# Mutating a minibinder against FliJ

The target was the flagellar export protein FliJ from Hydrogenophaga.

Target sequence: MANERQIETVVEVASMRRDDCLRALGQARQALEQGQQQLAQLHSYANESQTRWNQRASQGVTAQLLHHHRQFMARIDEAARFQDDVLKRLNAEVLRCEQRVHEAERELAALNKFAERKRQASSHAAQRRDQKHNDEMAANAHRRQANTPNWRP

Starting binder sequence: MTIAEIVEEMLEEWDEFLRLFREIIESNPGDLNDGSRFEARFITKQDRDLLKNLEKVLDEEEERER

Co-folded model of the target and the binder:
């Protein structure tokens, strides 16, 4: 027998699960936003470094220094590509968290509908029992009046 | 600007970049960022060798300026 207390407990657990999913989604979105800012920092640093190099090169530099500059720019580019892969993973995690929220919201909505139907059915049944009891009490009182007047005032 | 001064700036840029990237790695979620394997890839023997070579260039240029 799934009584109202058990159903309300199941709804409460489902609501807490939905809330946990929302919290996880918020954390995933924050991580994605932070990762995007970090990629922008790498791009900005690469641009600043290239600008400084262009001024040095106009003054004359050796082939050895040009080699080091090219290796440095390649290392920044590698860091940017690594961060781009991190962003792909973070975006995939956001999508997974969104799916979990959708699933939890659907489950919670279905359980709320089920709980509402059971409350209405229980109230309706109780209302029918009360009406039947009241009818029986009225019938019994009427029968006693019809039979009792001869016995005592 | 002298060659030695250019090399000093390049060494400072390497230090700044490595520090920036370490901060980025450390702020990423640990489960999405295998720090030990990633650190080895981005702070490599090759990186250290290039920095040592650049420091050697600096020493050579400072010697020539004496």
């Amino acid at each position: 027998m799934a009584n109202e207390r058990q159903i309300e407990t199941v709804v409460e657990v489902a609501s807490m699960r939905r809330d946990d999913c929302l919290r996880a989604l918020g954390q995933a979105r924050q991580a994605l936003e932070q990762g995007q800012q970090q990629l922008a920092q790498l791009h900005s640093y690469a641009n600043e470094s290239q600008t400084r190099w262009n001024q040095r090169a106009s003054q004359g530099v050796t082939a050895q220094l040009l080699h080091h500059h090219r290796q440095f720019m390649a290392r920044i580019d590698e860091a940017a590509r690594f961060q781009d892969d991190v962003l792909k993973r973070l975006n995939a995690e956001v999508l997974r968290c969104e799916q979990r929220v959708h699933e939890a919201e659907r489950e919670l909505a279905a359980l709320n509908k089920f709980a509402e139907r059971k409350r209405q059915a229980s109230s309706h049944a109780a209302q029918r029992r009360d009406q039947k009891h009241n009818d029986e009490m009225a019938a019994n009182a009427h029968r006693r009046q019809a039979n009792t007047p001869n016995w005592r005032p | 600007m002298t060659i030695a001064e250019i090399v000093e700036e390049m060494l400072e840029e390497w230090d700044e970049f490595l520090r920036l990237f370490r901060e980025i790695i450390e702020s990423n979620p640990g489960d999405l960022n295998d720090g030990s394997r990633f650190e080895a890839r981005f702070i490599t023997k090759q990186d250290r060798d290039l920095l040592k070579n650049l420091e050697k260039v600096l020493d050579e240029e400072e010697e020539r300026e004496r």

All structures here were computer models, and every effect on binding was predicted from them rather than measured.

## Around the target's Leu65, His68 and Arg75

Round 1 tried V7L in the binder's first helix, where Val7 rested against the target's Leu65. With V7L in place, the binder was predicted to fall far short of the starting design. Leucine still reached Leu65, but the binder's Glu16 lost its hydrogen bond to the target's Tyr45. The local contacts did not explain so large a drop.

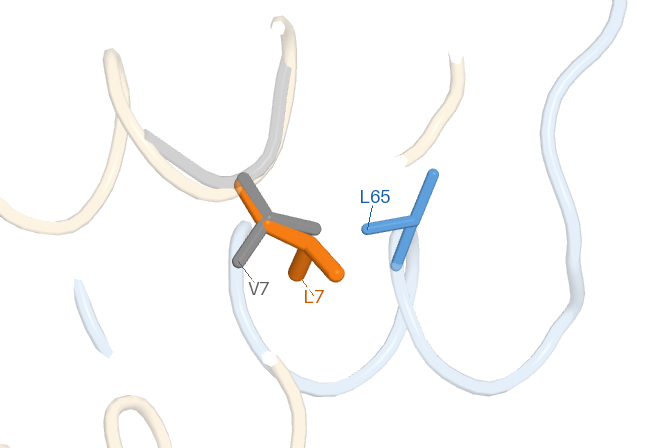
V7L beside the target's Leu65, with the old side chain gray, the new one orange and target residues blue. Here and below, any dashes link polar atoms that lie close in one sampled model; only those that persist from model to model count as bonds in the text.

Round 2 made L54N in the second helix, where Leu54 lay against the target's His68. Predicted affinity fell sharply, and the mutation was discarded. The model gave no reliable placement for this variant, so its contacts could not be read. A small polar amide may have been a poor substitute for leucine's nonpolar surface against the histidine ring.

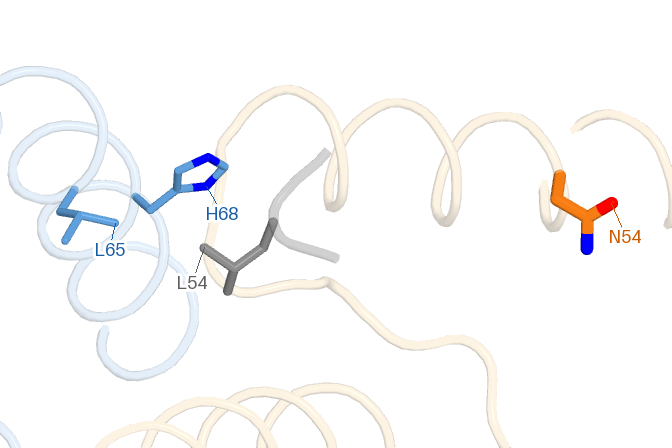
L54N near the target's Leu65 and His68, with the variant laid onto the earlier design's pose.

Round 3 tested F42R. The binder's Phe42, in the second helix, contacted the target's Arg75 and Glu78 and made a backbone hydrogen bond to Arg75. The variant was predicted to bind about as well as the start and was not kept. Arginine only grazed Arg75, suggesting that the phenylalanine's contacts were dispensable.

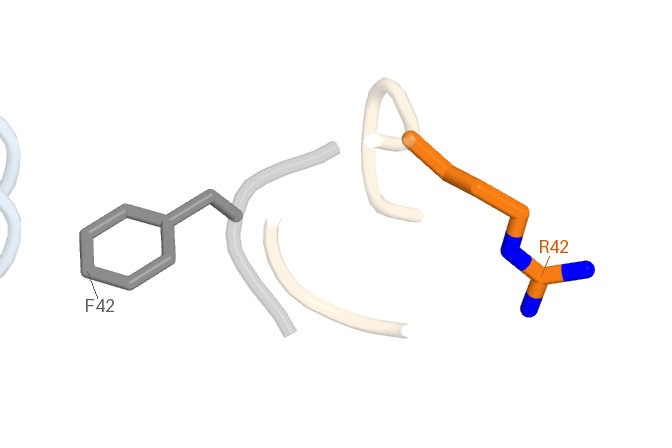
F42R, with the old binder laid onto the new pose and no target residue close enough to draw.

## Along the binder's first helix

Round 4 introduced I24L, at a residue that sat against the target's Gln38 and Leu42. The result was a decline in predicted binding, and Ile24 stayed. Leucine kept Leu42 but traded Gln38 for the target's Phe82 and Gln83, while the binder's Leu32 came off the target's Leu90. Since the two side chains are equal in size, the position of the branch probably mattered.

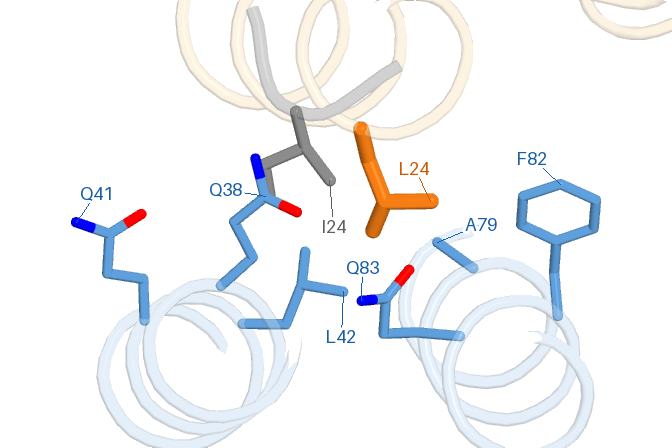
I24L among the target's Gln38, Gln41, Leu42, Ala79, Phe82 and Gln83.

Round 5 tried E13T. The binder's Glu13 formed salt bridges with the target's Arg52 and Arg56, packed against Arg52 and Phe72, and made a backbone hydrogen bond to Tyr45. With threonine there, the binder did far worse in the prediction, and the mutation was dropped. Thr13 touched Tyr45 and Phe72 but neither arginine. Short and neutral, it seemed to offer nothing in place of the lost salt bridges.

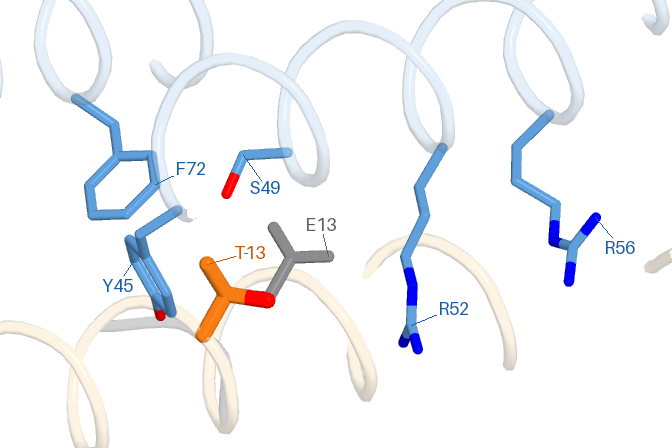
E13T with the target's Tyr45, Ser49, Arg52, Arg56 and Phe72.

Round 6 made F17A, removing a ring that lay among the target's Tyr45, Phe72, Arg75, Ile76 and Ala79. Computed affinity fell, so Phe17 was retained. Alanine reached only Phe72. The binder's Phe21 shifted from the target's Phe82 to Ile76, and its loop let go of the target's Leu90. A methyl group probably could not cover this broad, largely nonpolar patch.

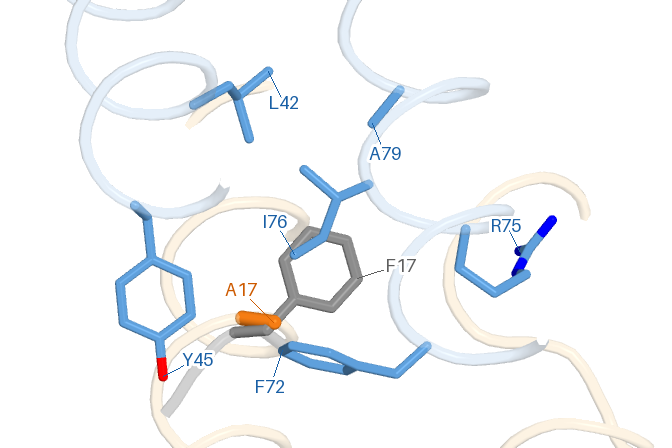
F17A with the target's Leu42, Tyr45, Phe72, Arg75, Ile76 and Ala79.

Round 7 tested E13D, shortening the glutamate that paired with the target's Arg52 and Arg56. This variant was predicted to bind better than the start and became the working design. Aspartate kept the salt bridges, the backbone bond to Tyr45 and the contact with Phe72. Elsewhere, the binder's Leu50 gained the target's His68, while its Glu16 lost the hydrogen bond to Tyr45 and its Val57 left Gln64. The shorter acid may have held the same charge pairing with less flexibility to give up.

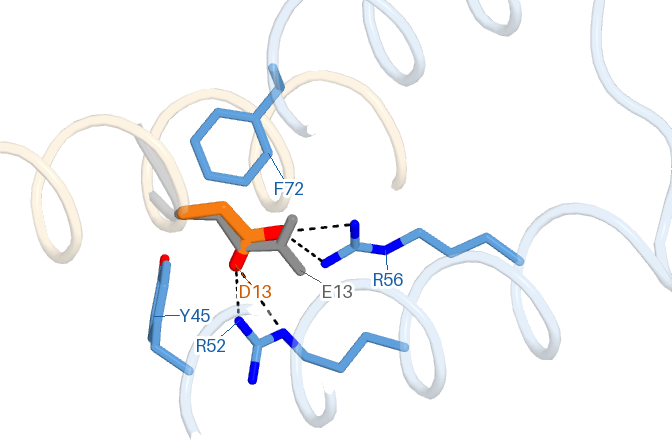
E13D with the target's Tyr45, Arg52, Arg56 and Phe72.

## The loop, the second helix and the target's Tyr45

Round 8 introduced L32I in the binder's loop, where Leu32 now touched the target's Phe82. It brought no shift in predicted binding and was not kept. Isoleucine lay instead against the target's Val86, Arg89 and Leu90, with a backbone hydrogen bond to Arg89. The loop appeared to have alternative resting places of similar value.

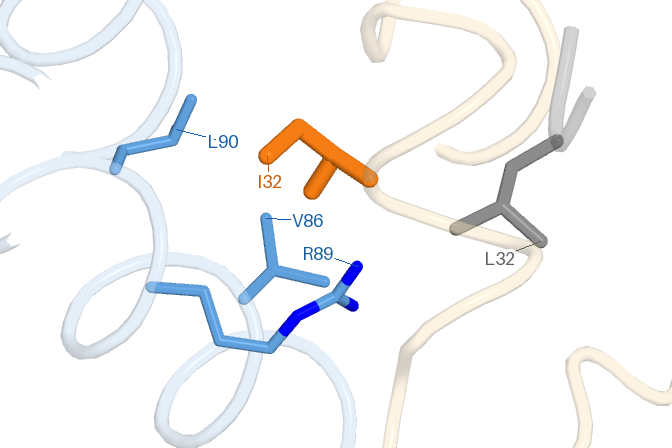
L32I near the target's Val86, Arg89 and Leu90, with the old binder laid onto the new pose.

Round 9 tried L54V, again at the leucine against the target's His68. With valine in place, the binder was predicted to underperform the working design, so Leu54 stayed. Valine touched both His68 and Gln64, but the binder's Phe42 lost its backbone bond to the target's Arg75 and its contact with Phe82. Taken with L54N, this suggested that nonpolar character alone was not enough, and that leucine's reach helped seat the second helix.

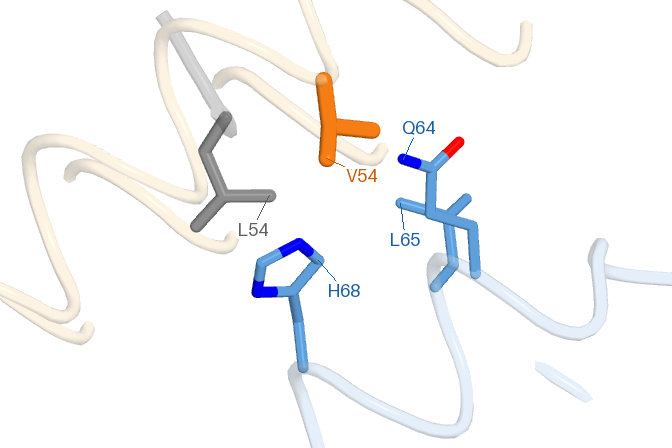
L54V beside the target's Gln64, Leu65 and His68.

Round 10 made E16A in the first helix, where Glu16 leaned on the target's Tyr45. Predicted affinity fell, and the mutation was set aside. Alanine still touched Tyr45, while the binder's Pro29 lost the target's Leu90 and other contacts formed elsewhere. Glutamate may have covered the tyrosine better, but the contacts gave no clear explanation.

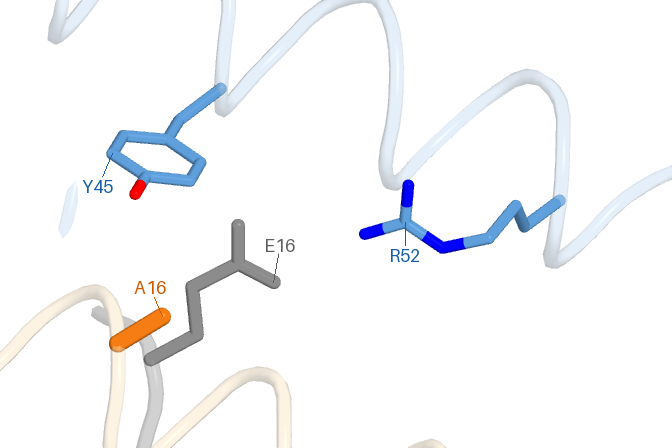
E16A near the target's Tyr45 and Arg52.

Round 11 tested L50A in the second helix, where Leu50 met the target's His68 and Gln71. The variant was computed to bind about as well as the working design and was not adopted. Alanine made no lasting contact with the target, though the binder's Ile43 picked up the target's Arg75. Leu50 seemed to matter less than Leu54, a helical turn away.

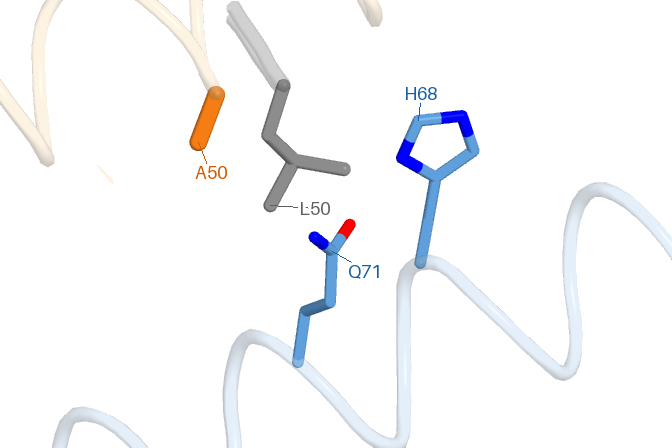
L50A near the target's His68 and Gln71.

Round 12 introduced D47S. The binder's Asp47, in the second helix, lay against the target's Arg75 and formed a salt bridge with it. Predicted binding improved, and E13D/D47S became the working design. Serine hardly reached Arg75, but the first helix resettled. Its Met10 moved from the target's His68 to Arg56, its Asp13 traded packing on Phe72 for Arg52, and its Ser27 gained a backbone hydrogen bond to Gln34. Releasing the salt bridge may have allowed a better overall fit.

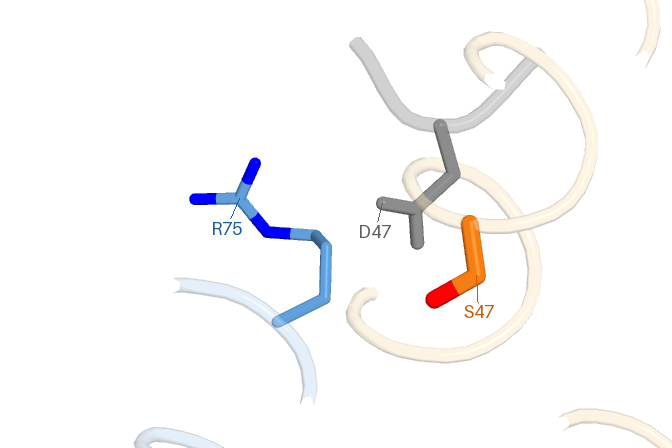
D47S beside the target's Arg75.

## From the target's Leu65 across to Phe82

Round 13 tried V7L on this new background, where Val7 still rested on the target's Leu65. With leucine in place, the binder matched the working design in the prediction, and valine was kept. Leu7 touched Leu65, while the binder's Ile6 and Met10 came off the target's Arg56. The contrast with round 1 suggested that the cost of the larger side chain depended on the rest of the binder.

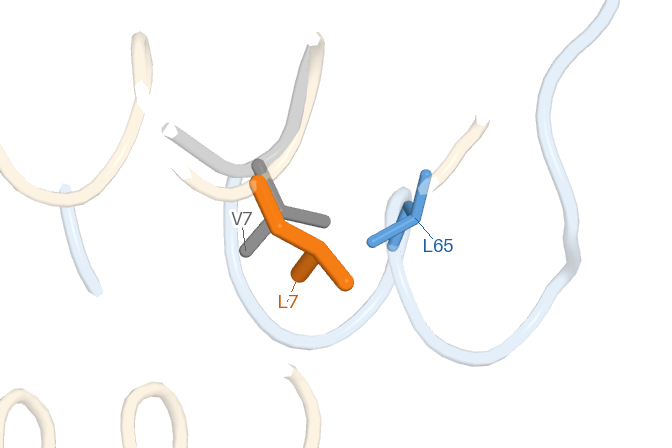
V7L in the E13D/D47S binder, beside the target's Leu65.

Round 14 made D13H, replacing the aspartate that bridged the target's Arg52 and Arg56 and bonded through its backbone to Tyr45. Predicted affinity held, and Asp13 stayed. Histidine formed no salt bridges, but it hydrogen-bonded to the target's Tyr45 and Ser49 and packed against them and Arg52. A negative charge was apparently not essential, provided the side chain engaged this polar pocket more fully than threonine had.

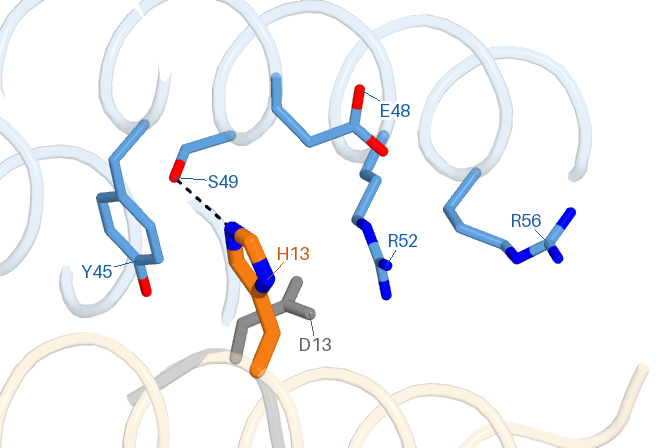
D13H with the target's Tyr45, Glu48, Ser49, Arg52 and Arg56.

Round 15 tested P29A in the loop, where Pro29 now sat against the target's Ala31, Gln34 and Gly35. The variant was predicted to bind less well and was dropped. Alanine found no stable contact, and the binder's Ser27 lost its backbone hydrogen bonds to the target's Gln34 and Gln38. Proline's rigid ring probably both supplied contact surface and held the neighboring backbone in position.

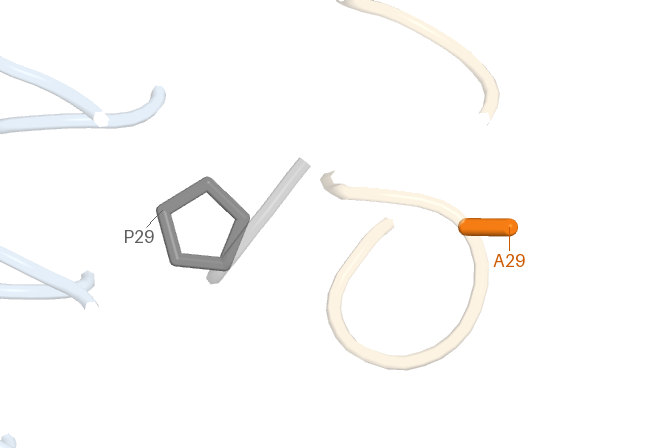
P29A, with the old binder laid onto the new pose and no target residue close enough to draw.

Round 16 introduced V57T in the second helix, where Val57 touched the target's Gln64 and His68. Computed binding did not shift, and the working design stood. Threonine, similar in shape but carrying a hydroxyl, hydrogen-bonded to Gln64. That bond seemed to be an even trade for valine's packing.

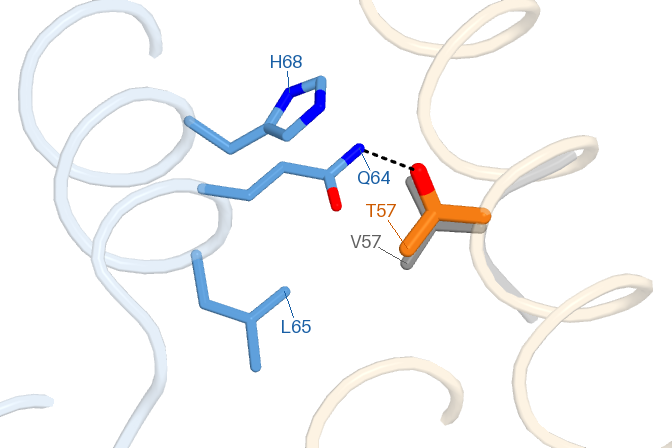
V57T near the target's Gln64, Leu65 and His68.

Round 17 tried W14H in the first helix, where Trp14 lay against the target's His68 and Phe72. With histidine there, the binder was predicted to match the working design, and the mutation was not kept. His14 retained only Phe72, which the binder's Asp13 and Leu50 now also touched. These neighbors may have compensated for the smaller ring.

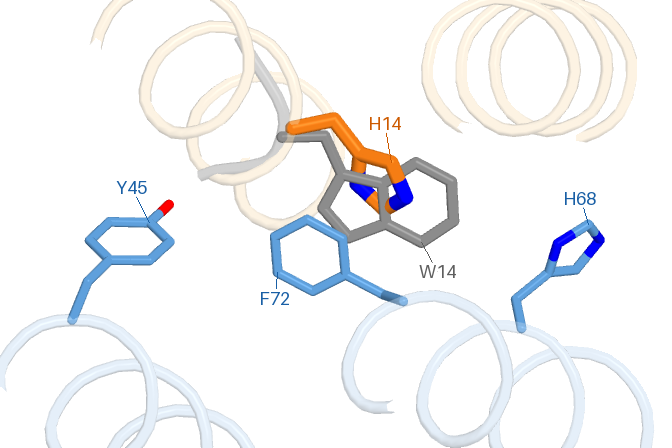
W14H with the target's Tyr45, His68 and Phe72.

Round 18 made E39Q in the second helix, where Glu39 rested on the target's Phe82. Predicted affinity held, and Glu39 stayed. Glutamine made the same contact, suggesting that it did not depend on charge.

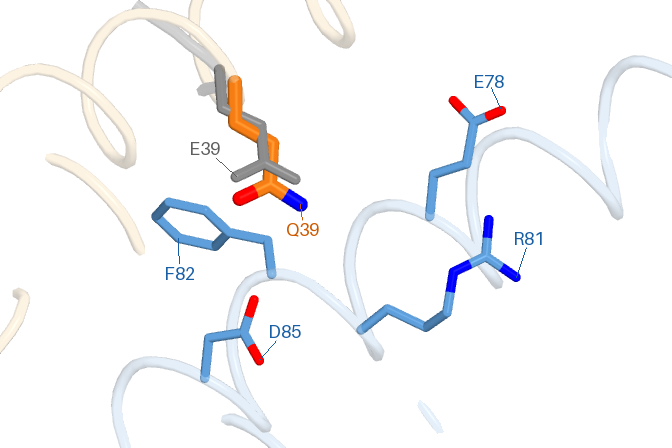
E39Q with the target's Glu78, Arg81, Phe82 and Asp85.

## The whole interface

The best design overall was E13D/D47S. It was predicted to bind better than the start, and its interface was modelled with confidence.

Final binder sequence: MTIAEIVEEMLEDWDEFLRLFREIIESNPGDLNDGSRFEARFITKQSRDLLKNLEKVLDEEEERER

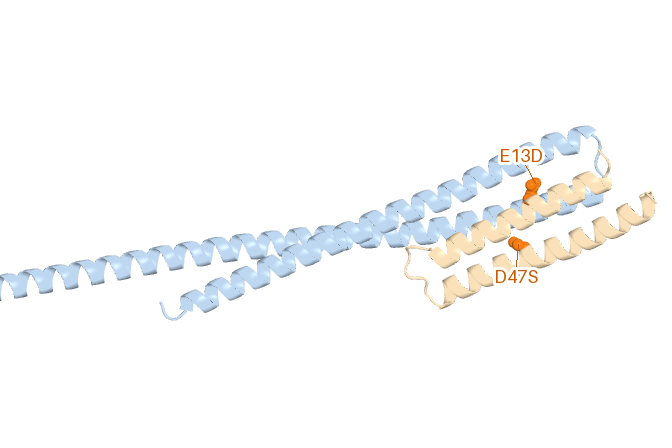
The final complex, with the target pale blue, the binder pale orange and the side chains of E13D and D47S as orange spheres.

The predictions favored a binder whose first helix carried most of the interface. At binder position 17 they favored a large ring over the target's Tyr45, Phe72, Ile76 and Ala79. At position 13 they favored aspartate facing the target's Arg52 and Arg56, with hydrogen-bonding histidine a comparable alternative. They also preferred the binder's Glu16 against Tyr45, its Ile24 against Gln38 and Leu42, and its Pro29 against the target's helix around Gln34.

On the second helix, the predictions favored leucine at position 54 against the target's His68, and serine at position 47 over an aspartate paired with Arg75. Binder positions 14, 32, 39, 42, 50 and 57 each tolerated the one substitution tried.

The predictions argued against threonine at binder position 13, alanine at 16, 17 or 29, leucine at 24, and asparagine or valine at 54. Valine was the safer choice at position 7, where leucine was very costly in one background and neutral in another.